The target is the plasmid stabilization system protein ParE from Candidatus Kentron sp. DK.

Target sequence: MMAKLYFTERYKRDLLRIYKTSLRDFGYGTAQKTMRQIRAVEARLREDELIGKTDPEHHSHRFSFVSIRNSQKLFFEKDGDVIYMVTAGHDHRNWKVLLKGLERYTDEQISKSKR

Starting minibinder sequence: MSSFKEYFKKYKAEISELAKRIAKVMGGDAEEIMEALLKVTDGELELYLYMYIHDLANAKTDEETKEIGKKILKVIEEFEKRKQ

All structures and binding changes described here are computed predictions, not laboratory measurements.

## Round 1: Y11I + E14K

In the binder's first helix, Y11 lies against target M2 and R46 and hydrogen-bonds to E47, while E14 touches target M1 and forms a salt bridge with R46. What Y11I + E14K does, basically, is cut predicted binding sharply. No reliable bound arrangement emerges. Isoleucine cannot supply the hydrogen bond and lysine may repel R46, but the two effects cannot be separated.

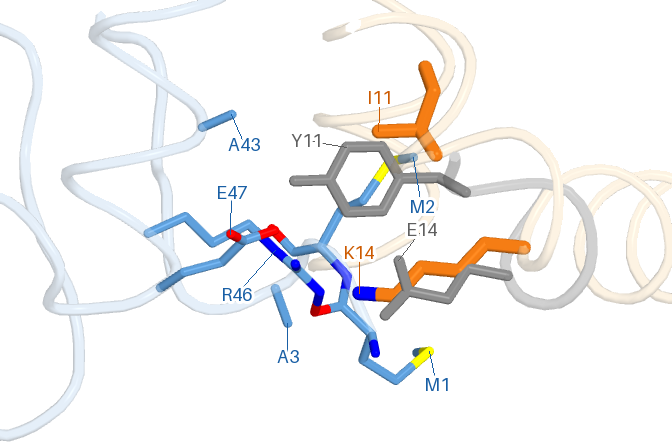
Y11I + E14K laid onto the earlier pose near target M1, M2, R46 and E47, with old side chains gray, new ones orange and target residues blue. Each close-up shows one of several predicted models, with close polar atoms joined by dashes; a bond that most other predictions lack is treated as absent in the text.

## Round 2: E14D

Binder E14, the partner of target R46, keeps its charge but becomes one carbon shorter. The E14D form is predicted to grip the target far less tightly. D14 makes no lasting contact, the binder shifts, and its Y11 leaves target M2. Reach seems to matter here, since negative charge alone is not enough.

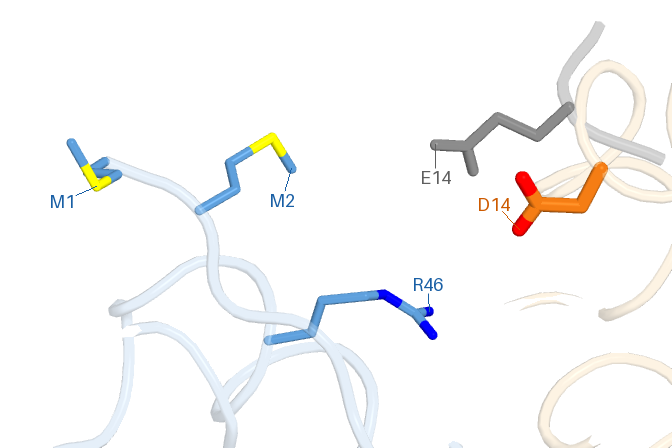
E14D beside target M1, M2 and R46.

## Round 3: I15W

Binder I15, also in the first helix, rests against target M2. I15W renders the binder about as potent as before in predicted binding, and is not kept. The tryptophan finds no steady partner, but binder Y7 gains a hydrogen bond to target R46 and binder L47 reaches target L15, which may offset the loss.

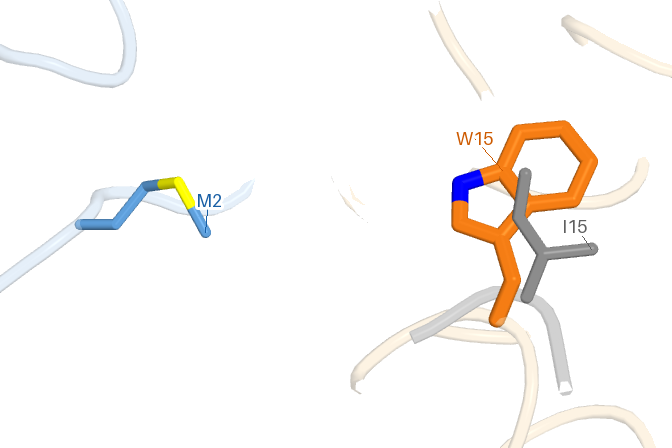
I15W beside target M2.

## Round 4: Y11L + Y50F

Binder Y11 contacts target M2, R46 and E47. Y50, in the binder's third helix, sits against target F7, R39 and E42, hydrogen-bonding to the last. What Y11L + Y50F does is greatly reduce predicted binding. The binder's placement becomes uncertain. Both mutations remove a hydroxyl that bonded to a glutamate, a plausible cost, though neither is tested alone.

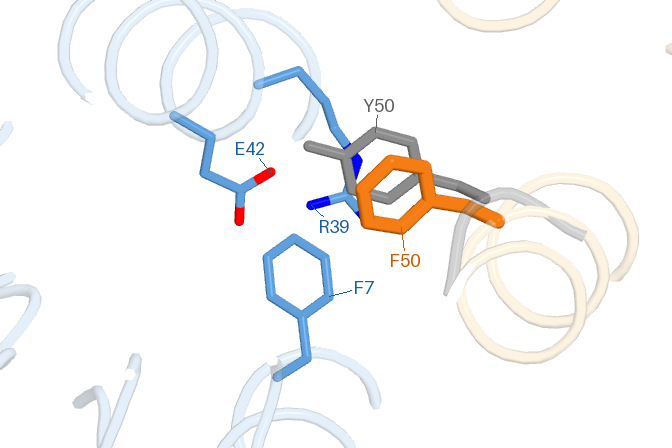
Y50F with target F7, R39 and E42.

## Round 5: S3Y + F4L

Near the binder's N-terminus, S3 hydrogen-bonds to target R39 and F4 leans on the same arginine. The S3Y + F4L form is expected to hold the target less tightly. Y3 lies against R39 without the hydrogen bond, and L4 has no stable contact, so the new ring probably fails to repay what is lost.

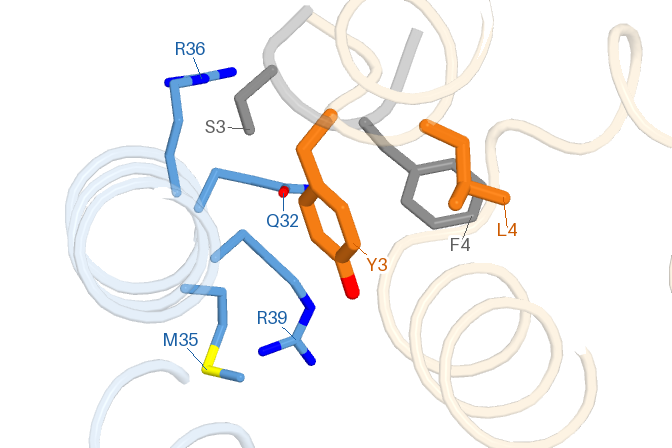
S3Y + F4L with target Q32, M35, R36 and R39.

## Round 6: E46K + N58S

In the binder's third helix, E46 only grazes target Y28 and Q32, whereas N58 touches target A3 and Y6 and hydrogen-bonds to the backbone of L5, in a strand. E46K + N58S renders the binder far less potent in predicted binding. K46 brushes target R39, S58 retains only Y6, and the binder shifts, separating its Y11 from target M2. Serine may be too short to reach the strand's backbone, although the charge reversal could also contribute.

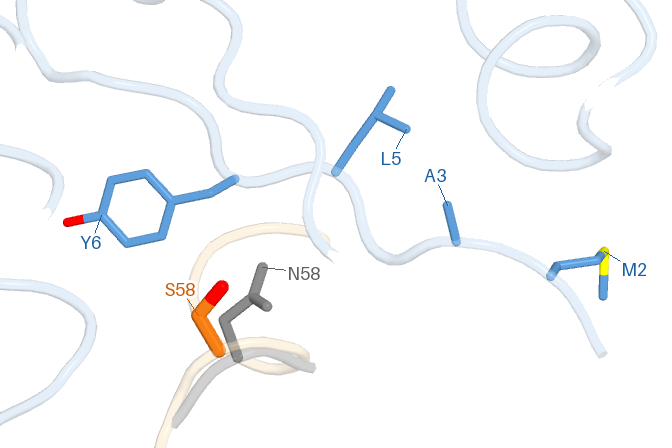
N58S with target M2, A3, L5 and Y6.

## Round 7: L47I + D55E

Binder L47 nestles among L16, Y19 and M35 on the target's helices. Binder D55 forms a salt bridge with target K12, close to the like-charged E9. What L47I + D55E does, despite its conservative chemistry, is lower predicted binding steeply. There is no dependable pose to inspect. Isoleucine's branch near the backbone might fit the hydrophobic patch poorly, or the longer glutamate might approach E9.

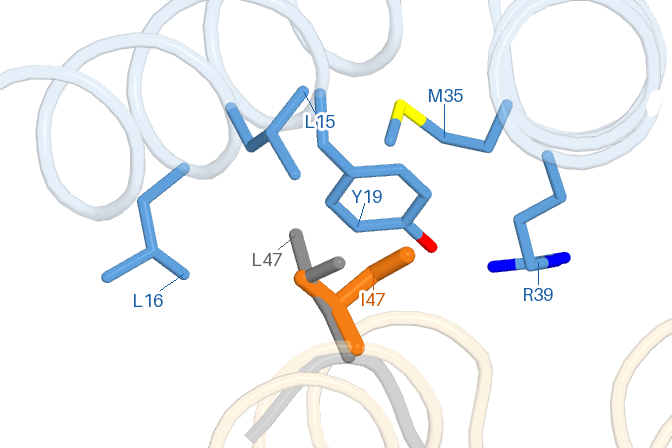
L47I with target L15, L16, Y19 and M35.

## Round 8: A57L

The small binder residue A57, late in the third helix, touches target M2. The A57L form grips the target less tightly in the prediction. Leucine loses M2 and only skims target K4 and R46, suggesting that a larger side chain does not settle where the methyl group fits.

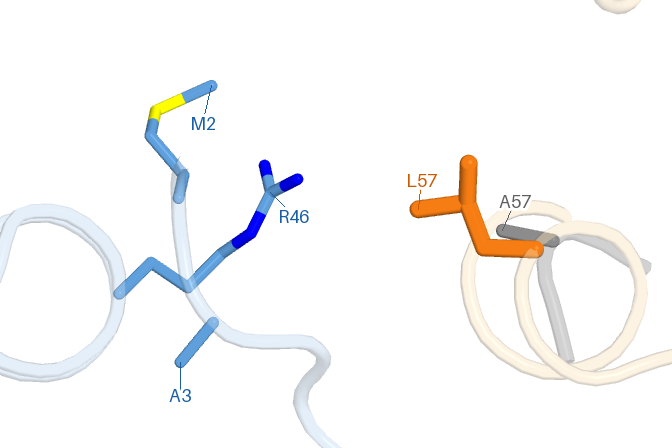
A57L with target M2, A3 and R46.

## Round 9: M51L

Binder M51, midway along the third helix, fills the space between target F7, K12 and L16. M51L renders the binder more potent in predicted binding, and this variant replaces the starting design as the running best. L51 keeps the same partners, while binder K10 loses its salt bridge to target E47. The contacts do not explain the gain; perhaps the less flexible leucine fills the site at a smaller entropic cost.

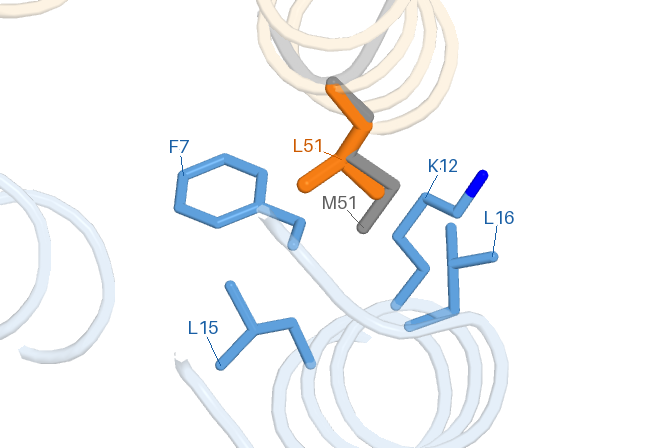
M51L with target F7, K12, L15 and L16.

## Round 10: I15T + E46L

In the running best, binder I15 touches target M2 and binder E46 grazes target Q32. What I15T + E46L does is weaken predicted binding severely. Neither new residue holds a target contact. Since I15W gave up M2 at little cost, that loss alone is an unlikely explanation. Threonine may destabilize the first helix, or leucine may suit position 46 poorly.

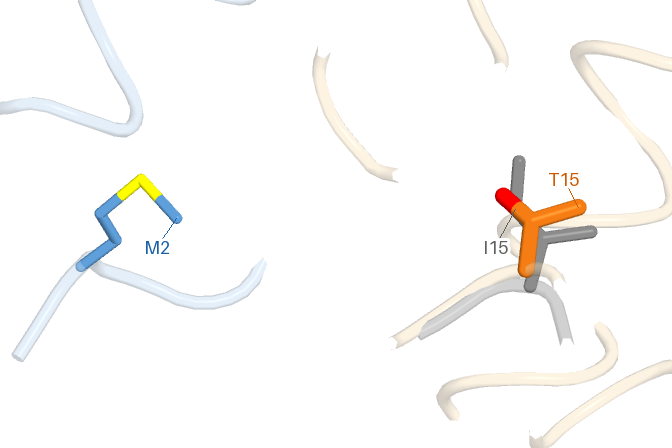
I15T beside target M2.

## Round 11: Y7K

Binder Y7, in the first helix, lies against target M2 and hydrogen-bonds to R46. The Y7K form is predicted to hold the target far more loosely. It cannot be placed with confidence. Lysine probably both strips aromatic packing from M2 and brings a positive charge near R46.

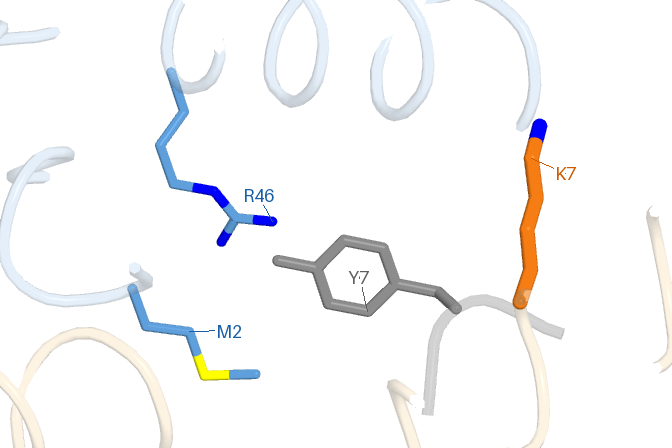
Y7K laid onto the earlier pose, with target M2 and R46.

## Round 12: E44N + N58E

Binder E44 touches target Y19 and forms a salt bridge with K20. Farther along the same helix, binder N58 meets target Y6 and bonds to the L5 backbone. E44N + N58E renders the binder much less potent in computed binding. No trustworthy pose results. Losing the charge that faces K20 could be responsible, as could glutamate's inability to donate a side-chain hydrogen bond to the strand.

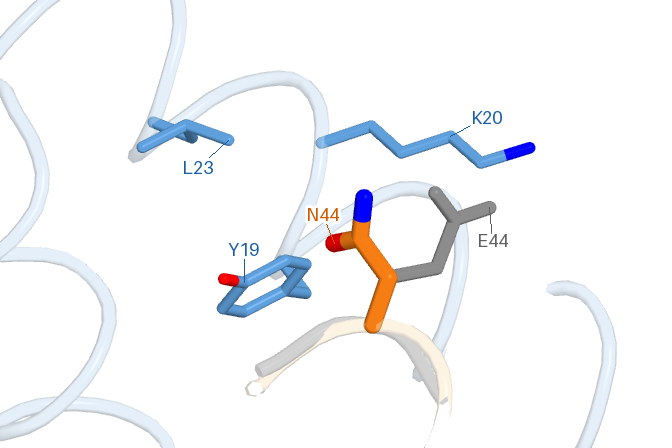
E44N laid onto the earlier pose, with target Y19, K20 and L23.

## Round 13: S2L + N58H

Binder S2, in the N-terminal loop, has no regular partner, while binder N58 engages target Y6 and the L5 backbone. What S2L + N58H does, basically, is boost predicted binding greatly, and both mutations join M51L in the running best.

L2 lies against target R39 and A40, and its backbone hydrogen-bonds to R39 and to the backbone of R36. The neighboring binder M1 settles onto target K33, R36 and Q37. H58 bonds to the backbones of target A3 and L5 and touches both residues as well as Y6. An anchored N-terminus and a fuller hold on the strand may both help, but their shares are unknown.

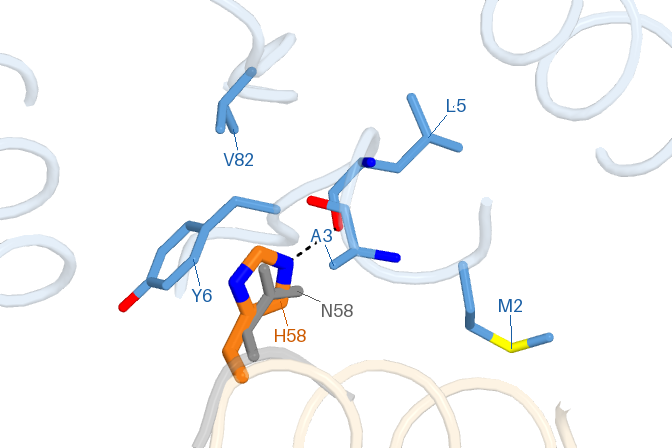
N58H with target M2, A3, L5 and Y6.

## Round 14: L47K

Binder L47 still occupies the patch formed by target L16, Y19 and M35. The L47K form is expected to grip the target far less tightly. Its bound position is unresolved, probably because burying a charge among these hydrophobic side chains is costly.

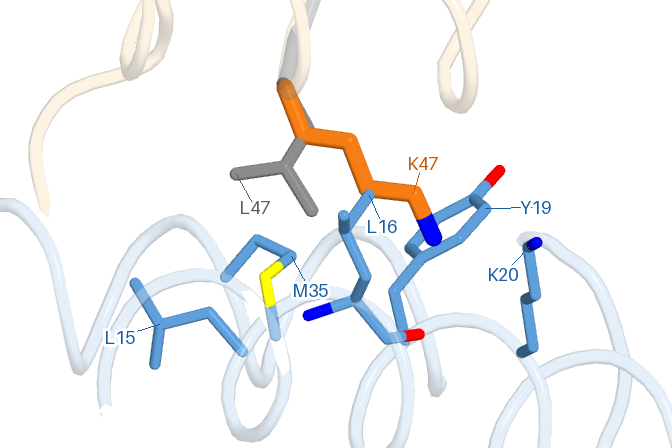
L47K laid onto the earlier pose, with target L16, Y19, K20 and M35.

## Round 15: L47M + A57F

Binder L47 meets target L16, Y19 and M35, and binder A57 now touches target M2 and A3. L47M + A57F renders the binder far less potent in modelled binding. M47 keeps M35 and reaches target L15 but gives up L16 and Y19, while F57 keeps only M2. Both replacements are hydrophobic, so shape is the likelier problem, at either site or both.

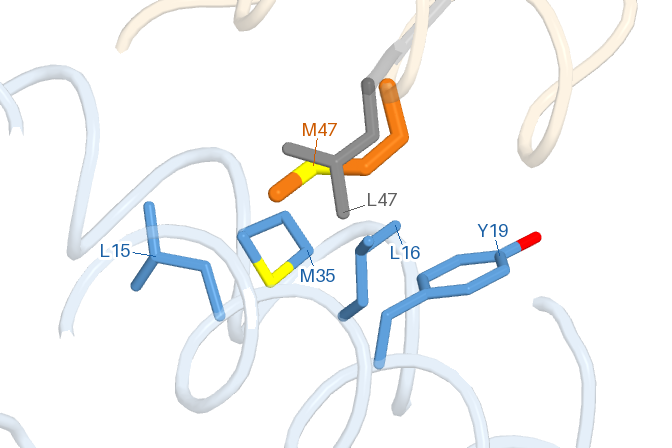
L47M with target L15, L16, Y19 and M35.

## Round 16: E46Q + H54N

In the running best, binder E46 hydrogen-bonds to target Q32, and binder H54 rests against target M2 and F7. What E46Q + H54N does is strengthen predicted binding, and both mutations are kept. Q46 only brushes Q32. N54 retains F7 and adds hydrogen bonds to target R46 and the L5 backbone, while binder I15 regains target M2. The new bonds offer a plausible reason, though H54N is not tested alone.

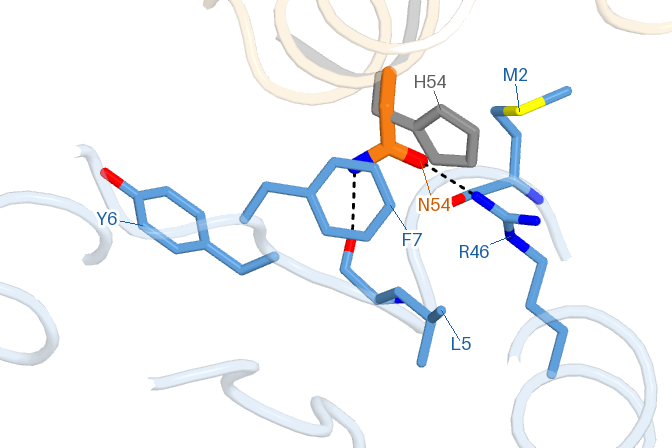
H54N with target M2, L5, F7 and R46.

## What the predictions favor

The best design overall carries S2L + E46Q + M51L + H54N + N58H and is predicted to bind far better than the start, with a confidently modelled interface.

Final sequence: MLSFKEYFKKYKAEISELAKRIAKVMGGDAEEIMEALLKVTDGELQLYLYLYINDLAHAKTDEETKEIGKKILKVIEEFEKRKQ

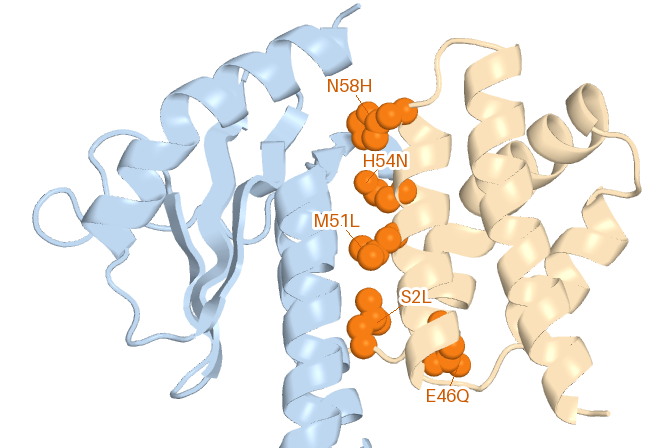
The final complex, with the target pale blue, the binder pale orange and side chains that differ from the start as orange spheres.

The predictions favor a closely fitted hydrophobic center on the binder's third helix: leucine at 47 against target L16, Y19 and M35, leucine at 51 against target F7, K12 and L16, and a small alanine at 57 beside target M2. Binder Y50 adds a ring against target F7 and R39 and a hydrogen bond to E42. Side chains able to bond to the target's backbone around A3 and L5 appear to suit positions 54 and 58, here asparagine and histidine, although each arrived with another mutation. Binder E44 and D55 pair with target K20 and K12.

On the first helix, the predictions favor keeping Y7, Y11 and the full length of E14 around target M2, R46 and E47, while position 15 tolerates tryptophan. Leucine at binder position 2 accompanies an N-terminus that lies along the target helix from K33 to A40.

The clearest things to avoid are lysine at binder position 7 or 47, a shorter acid at 14, and added bulk at 57. Paired mutations also caution, less directly, against reshaping L47, replacing Y11 or Y50, changing S3 and F4 together, removing the charge of E44, and placing serine or glutamate at 58.